Variants of a minibinder against an Acetobacter DUF4142 domain-containing protein

The starting design was a helical minibinder of 92 residues: MDLEDQFEDFRVWYLEVIDIIDEGGAENEKDFKHLQSQVRDLIKTARKLRRRARREGNRRIYRRAIRIYRNLLRYLRIVNRGLREARRRARQ

Its target was a DUF4142 domain-containing protein from Acetobacter: MSFVFRHRVRVFSPLLLVLSGLGGCAYVTPEQPRAPALPVLAKPPPFTAADAEFVQTLNTMDLAQIALAKSATTQAGRSDIALLGATIAKDLGAVQARLAKVATAHTLSLTDKPAPAEQKRIAWVQSAHGAVFDRRYIRYFASAYARIKPALARQVATGTDPTVVAIARDVQTRLADYQAAMR

The two are predicted to dock like this:
């Protein structure tokens, strides 16, 4: 048995009748028209669901990267890692501000902290100092970069919102430069 | 997020954690507790991805999720042993 249907059925109540169950009334096509079609402008919409998903994904990566970059300024054993941390925190802080502006412009909600699983990965790195911190931070960065890289490439290649594409291109370049600096 | 992307993100995380364990990256009880928590989260995620792959008929991801799940059970035993040993050392 290779295919299983979902056991759950979604049912909407029509606006004119209160009926229980999945089939009481068919979804009422009004006639008035139901959520009638809005007038269609000749131009396509400028901000897509794909743009929103990317902005939310990048926001969560930025929160994690900023938190660890700040930790590196005081916990790194290598002075170049501490200095790079200061640079990353500043740069990605500016990216965060640009994401917040985009989100506000489109009434998009952004989380203010990473997911609980990501918080555990961050805590693993933050629990160390010196050379141990450096190894954990470098490994974390390489892993996080590998995870976001496909989304950055997709947004640069196929994104339509010019502000979001510009952010994606900027972050793509910055993360590659940071990776190279962390050898 | 589609299933392929979700599985790739999980796979990268899985490889990172097992590499840390194989390298002996845990030095004390706190480190072993961190790794134990991450391996448990990976086990939960492997089960979720297995169920989703089954629902979507993706046999390749279904089989890969099972293999990773079984390997994670082995790593959980390794980490649990390390945690017990670290606790013994802390009491001495």
């Amino acid at each position: 048995m290779s295919f299983v249907f979902r056991h759950r059925v979604r049912v909407f109540s029509p606006l004119l009748l209160v009926l229980s169950g999945l089939g009481g009334c068919a979804y009422v096509t009004p006639e008035q028209p139901r959520a009638p079609a809005l007038p269609v402008l000749a131009k396509p919409p400028p901000f897509t669901a794909a743009d929103a998903e990317f902005v939310q994904t990048l926001n969560t990566m930025d929160l994690a990267q900023i938190a660890l970059a700040k930790s590196a300024t005081t916990q790194a054993g290598r002075s170049d890692i501490a200095l790079l941390g200061a640079t990353i925190a500043k740069d990605l802080g500016a990216v965060q501000a640009r994401l917040a502006k985009v989100a506000t412009a489109h009434t998009l909600s952004l989380t203010d902290k990473p997911a609980p699983a990501e918080q555990k990965r961050i805590a693993w790195v933050q629990s160390a100092h010196g050379a141990v911190f450096d190894r954990r931070y470098i490994r974390y960065f390489a892993s996080a970069y590998a995870r976001i890289k496909p989304a950055l490439a997709r947004q640069v290649a196929t994104g339509t919102d010019p502000t979001v594409v510009a952010i994606a291109r900027d972050v793509q370049t910055r993360l590659a430069d940071y990776q190279a600096a962390m050898r | 997020m589609d299933l392929e992307d979700q599985f790739e993100d999980f796979r990268v995380w899985y490889l990172e954690v097992i590499d840390i364990i194989d390298e002996g990256g845990a030095e004390n009880e706190k480190d072993f507790k961190h790794l134990q928590s991450q391996v448990r989260d990976l086990i939960k995620t492997a089960r979720k991805l297995r169920r989703r792959a089954r629902r979507e008929g993706n046999r390749r991801i279904y089989r890969r999720a099972i293999r990773i799940y079984r390997n994670l059970l082995r790593y959980l035993r390794i980490v649990n042993r390390g945690l017990r040993e670290a606790r013994r050392r802390a009491r001495q």

All structures here were computed, so every effect on binding is a prediction rather than a measurement.

The binder laid two helices against an arginine-rich, helical face of the target. On its first helix, Asp5 formed a salt bridge with target Arg154, Asp9 with Arg147, and Asp19 and Glu23 with Arg139. Binder Val12, Trp13, Glu16 and Ile20 covered a patch comprising target Arg121, Trp124, Arg139, Ser143 and Arg147. The second helix ran past target Trp124, with salt bridges to Arg136 and Lys120.

The first design changed binder Asp31 to Gln, and the predicted effect was strongly negative. Asp31, on the second helix, had rested against target Trp124 and formed a salt bridge with Arg136. With glutamine, the binder could not be placed reliably. The longer, neutral side chain presumably could not replace a carboxylate beside the arginine.

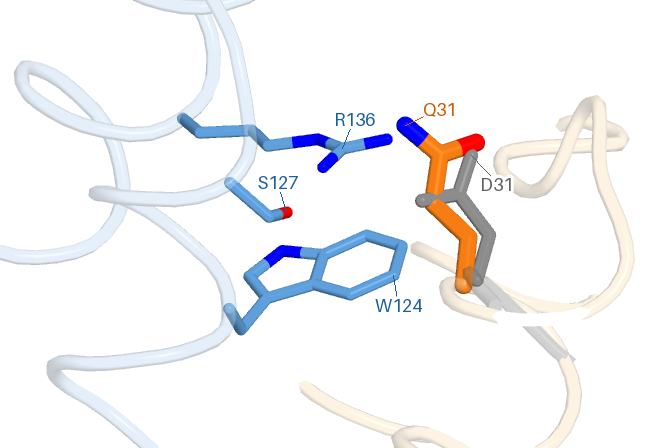
Asp31 to Gln laid onto the earlier pose, with the old side chain gray, the new one orange, and target Trp124, Ser127 and Arg136 blue. Dashes in these pictures mark polar contacts in a single prediction; the text goes by what most predictions agree on, which may be fewer bonds.

Mutating Asp41 to Thr, also in the starting design, was predicted to destabilize the complex greatly. This second-helix aspartate had paired with target Lys120, and the variant had no dependable pose. Threonine lacks the charge and is less suited to a helix, and either property may have contributed.

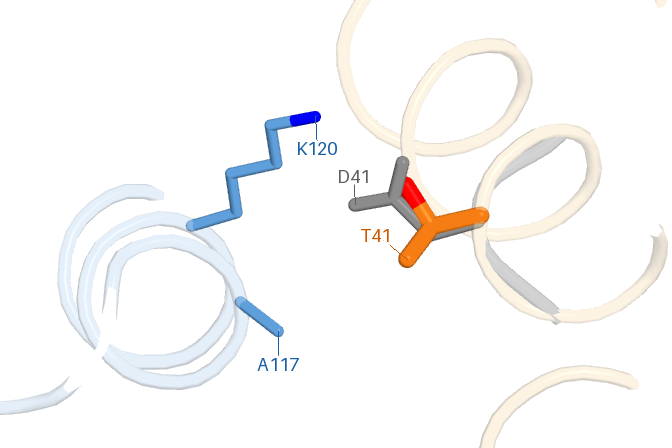
Asp41 to Thr laid onto the earlier pose, near target Ala117 and Lys120.

Changing Glu8 to His on the binder's first helix had a strongly positive predicted effect. The glutamate had made no lasting contact, whereas histidine hydrogen-bonded to the backbone of target Ala146 and Arg147 and lay against Arg147 and Pro150. Elsewhere, binder Glu16 gained a salt bridge to Arg121 while Asp9 lost its bridge to Arg147. A ring able both to pack and to hydrogen-bond seemed well matched to this exposed backbone. This became the best design so far.

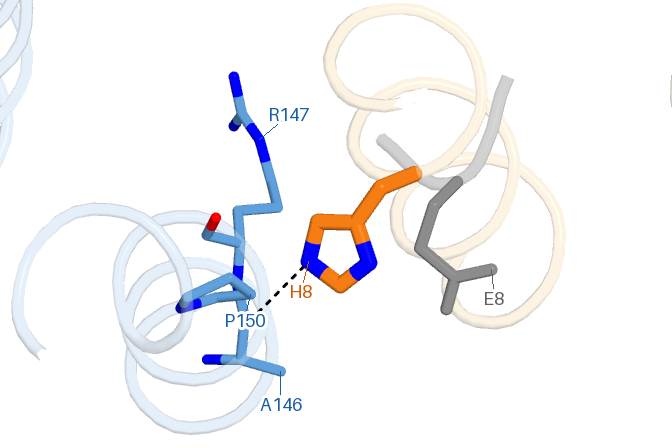
Glu8 to His, with target Ala146, Arg147 and Pro150.

With His8 in place, binder Ser37 to Gln was predicted to be harmful. The serine, on the second helix, had hydrogen-bonded to target Lys120, but glutamine only leaned against it. The longer side chain probably put its polar end out of position, and serine was kept.

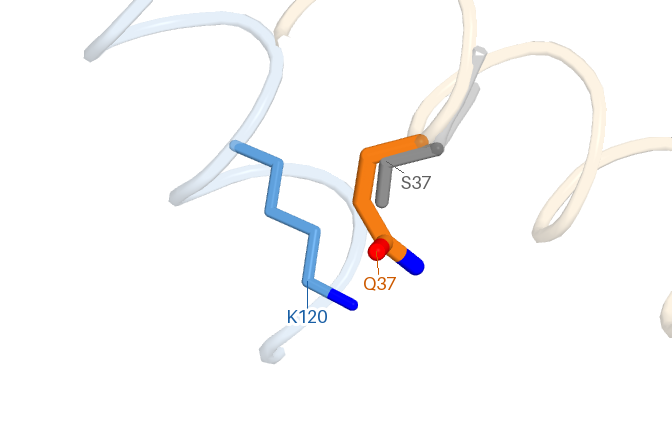
Ser37 to Gln, beside target Lys120.

His34 to Phe, on the same binder helix, was predicted to stabilize the complex. Histidine had touched target Ala123 and Trp124; in a shifted pose, phenylalanine lay against Arg121 and Trp124. Binder Asp31 exchanged its packing against Trp124 for a hydrogen bond, while Glu16 lost its bridge to Arg121 and Gly25 its backbone hydrogen bond to Arg136. A nonpolar ring against the tryptophan and arginine apparently outweighed those losses. Phe34 joined His8 in the best design so far.

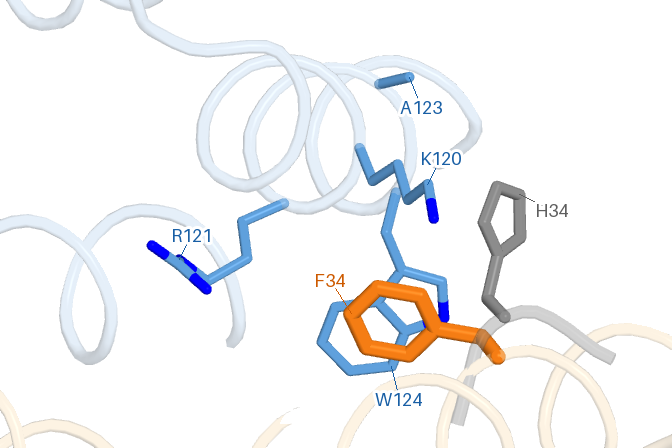
His34 to Phe, with target Lys120, Arg121, Ala123 and Trp124.

For binder Glu16 to Tyr, the predicted effect was strongly negative. From the first helix, glutamate had contacted target Arg139 and hydrogen-bonded to Ser143. Tyrosine touched both, as well as Tyr140, but made no such bond. The pose moved, separating binder Ile20 from Arg139 and breaking the hydrogen bond from His8 to the Arg147 backbone. The ring may have been too bulky for this polar site, and it was not retained.

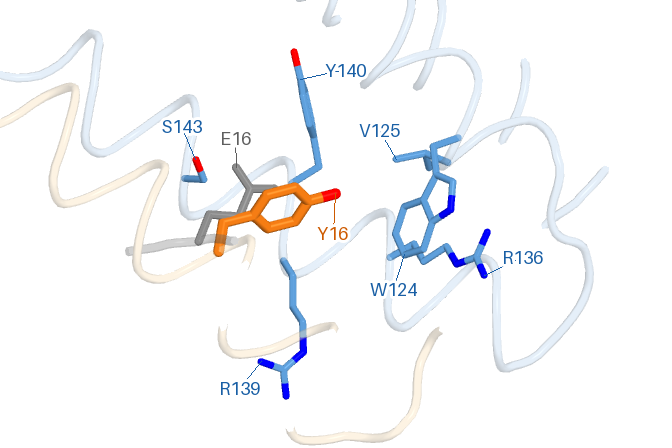
Glu16 to Tyr, among target Trp124, Arg136, Arg139, Tyr140 and Ser143.

The next design, binder Gln38 to Thr, was predicted to destabilize the complex. In the best design so far, this second-helix glutamine lay against target Arg121 and hydrogen-bonded to it. Threonine made no stable contact, probably because it was too short. The binder shifted, and its Phe34 left Arg121 for Lys120 while Ser37 gained a hydrogen bond to that lysine. Gln38 stayed.

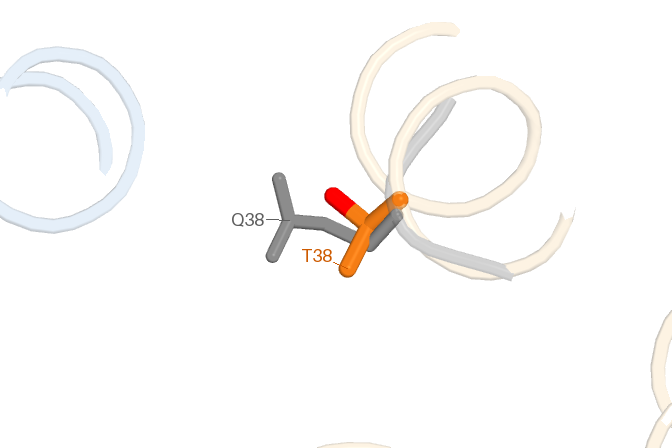
Gln38 to Thr, with the old binder laid onto the new pose and no target residue near enough to draw.

Asp9 to Glu and Trp13 to Leu, made together on the binder's first helix, were predicted to be helpful. Asp9 had by now only grazed target Arg147, whereas glutamate rested against it. Leucine kept the tryptophan's contact with Arg121 and also reached Arg147, although binder His8 lost its hydrogen bond to that residue's backbone. Closer packing around Arg147 could explain the gain, but neither mutation was tested alone. Both were carried forward.

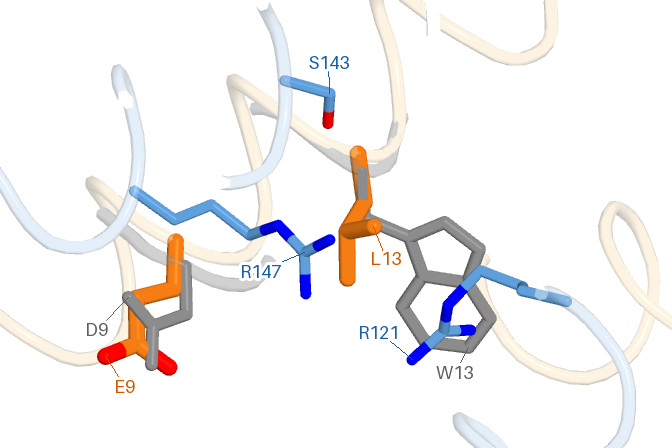
Asp9 to Glu and Trp13 to Leu, with target Arg121, Ser143 and Arg147.

Binder Phe34 to Asp was predicted to be very harmful. The ring's contacts with target Arg121 and Trp124 gave way to a faint touch on Ala117. The pose changed, bringing binder Glu9 to target Ala146 and Lys149, while Asp5 lost its bridge to Arg154 and His8 its hold on Ala146 and Arg147. Taken with the histidine comparison, this suggested that position 34 needed a broad nonpolar surface, and phenylalanine remained.

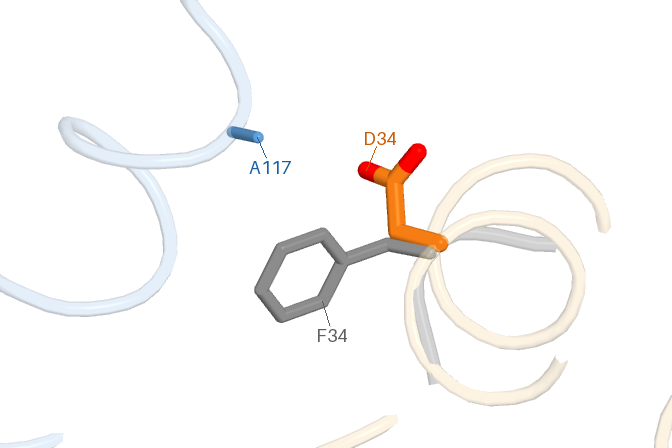
Phe34 to Asp near target Ala117, with the old binder laid onto the new pose.

Combining Asp5 to Ala with Glu9 to Asp in the binder was predicted to be harmless. Alanine gave up the salt bridge to target Arg154, while Asp9 formed one with Arg147 in place of the glutamate's packing. The changes may have offset each other, or each may have mattered little. The best design so far was unchanged.

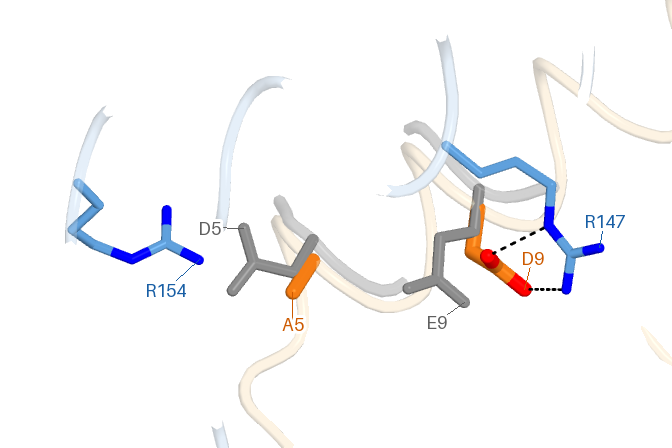
Asp5 to Ala and Glu9 to Asp, with target Arg147 and Arg154.

The predicted effect of Glu23 to Gly, on the binder's first helix, was about neutral. The salt bridge to target Arg139 disappeared, but binder Asp19 formed one instead. The neighboring acid plausibly covered the loss, and the mutation was not adopted.

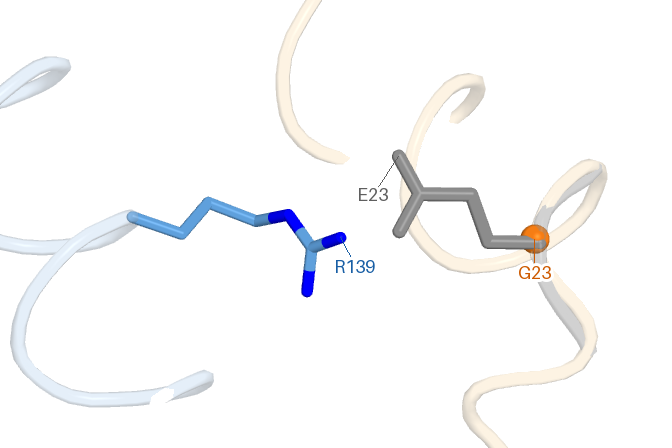
Glu23 to Gly, beside target Arg139.

A design pairing Glu27 to Tyr, in a binder loop, with Gln38 to Tyr left predicted stability about the same. Position 27 went from brushing target Val132 to having no regular partner. Tyr38 still lay against Arg121 but lacked the hydrogen bond. Meanwhile binder Asp19 bridged to Arg139, and Phe34 and Ser37 engaged Lys120. Unlike threonine, tyrosine preserved contact with Arg121, which may explain why it was tolerated. Neither mutation was kept.

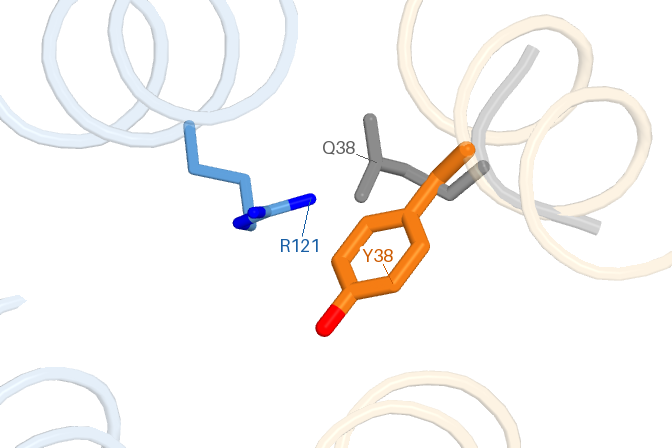
Gln38 to Tyr, beside target Arg121.

Binder Asp19 to Asn was predicted to be harmless, though it brought no gain and was set aside. In the best design so far, this first-helix aspartate only skimmed target Arg139, and asparagine found no steady partner. With binder Glu23 available to that arginine, the charge was probably dispensable.

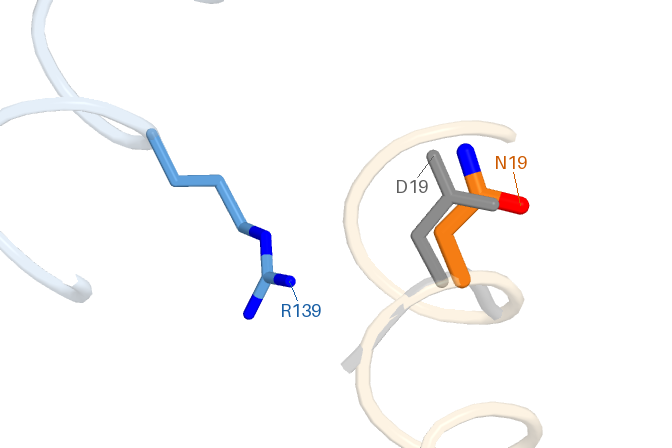
Asp19 to Asn, near target Arg139.

Together, binder Val12 to Tyr and Gln38 to Asp were predicted to destabilize the complex severely. Valine had nestled against target Ser143, Ala146 and Arg147, and glutamine had bonded to Arg121. No trustworthy pose emerged for the variant, which was dropped. Tyrosine may have crowded the target helix, or aspartate may have fallen short of Arg121, but their effects could not be separated.

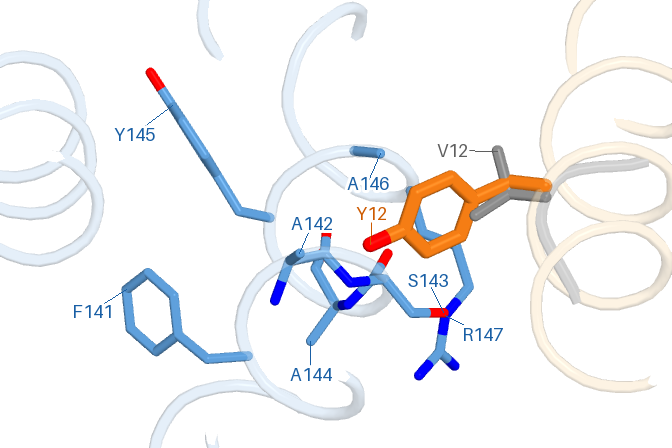
Val12 to Tyr laid onto the earlier pose, along target residues Phe141 through Arg147.

Mutating binder Glu9 to Trp had a large negative predicted effect. Glutamate had rested on target Arg147, whereas tryptophan settled against Tyr145, Ala146 and Lys149 in a displaced pose. Binder Val12 and Leu13 gained contacts, but Asp5 lost its bridge to Arg154, and His8 lost its bond to Ala146 and its packing against Arg147. The new contacts apparently did not make up for the disrupted ones.

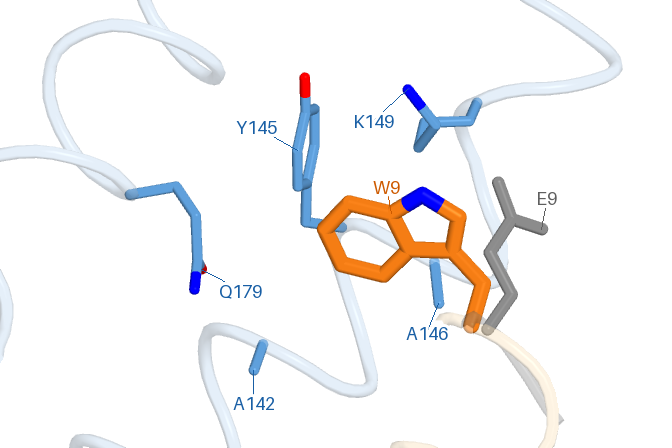
Glu9 to Trp near target Ala142, Tyr145, Ala146 and Lys149, with the old binder laid onto the new pose.

The best design overall carried Glu8 to His, Asp9 to Glu, Trp13 to Leu and His34 to Phe. Their combined predicted effect relative to the start was strongly positive, and the interface was modeled with confidence. Its sequence was: MDLEDQFHEFRVLYLEVIDIIDEGGAENEKDFKFLQSQVRDLIKTARKLRRRARREGNRRIYRRAIRIYRNLLRYLRIVNRGLREARRRARQ

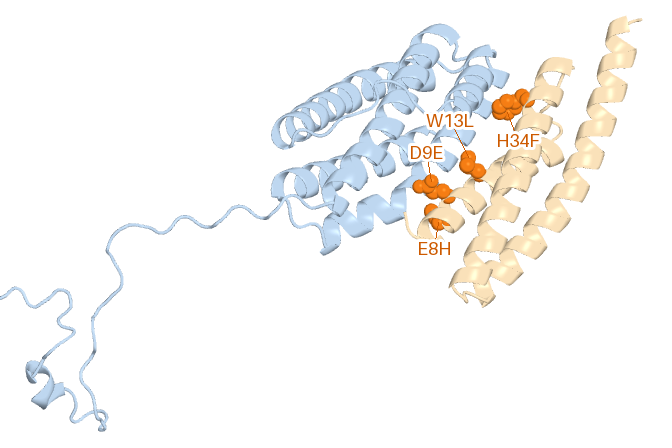
The final complex, with the target pale blue, the binder pale orange, and side chains that differ from the start as orange spheres.

On the binder's first helix, the predictions favored His8, hydrogen-bonded to the backbone of target Ala146 and packed against Arg147 and Pro150. They also favored the pair Glu9 and Leu13 around Arg147, and Glu16 as a polar partner for Ser143, with compact Val12 retained between them. On the second helix, they favored an acid at 31 facing target Arg136, a nonpolar aromatic ring at 34 against Arg121 and Trp124, and a side chain at 38 long enough to reach Arg121. Binder Ser37 and Asp41 were preferred to their tested replacements, although their early contacts with target Lys120 were not part of the final interface.

The binder's acids at 19 and 23 could each be removed at little predicted cost, as could Asp5 when position 9 was also changed to Asp. The predictions disfavored Gln at 31 or 37, Thr at 38 or 41, Asp at 34, and Tyr12 combined with Asp38. They also ran against large aromatics at 9 and 16, which reached new target residues but shifted the binder away from contacts it already had.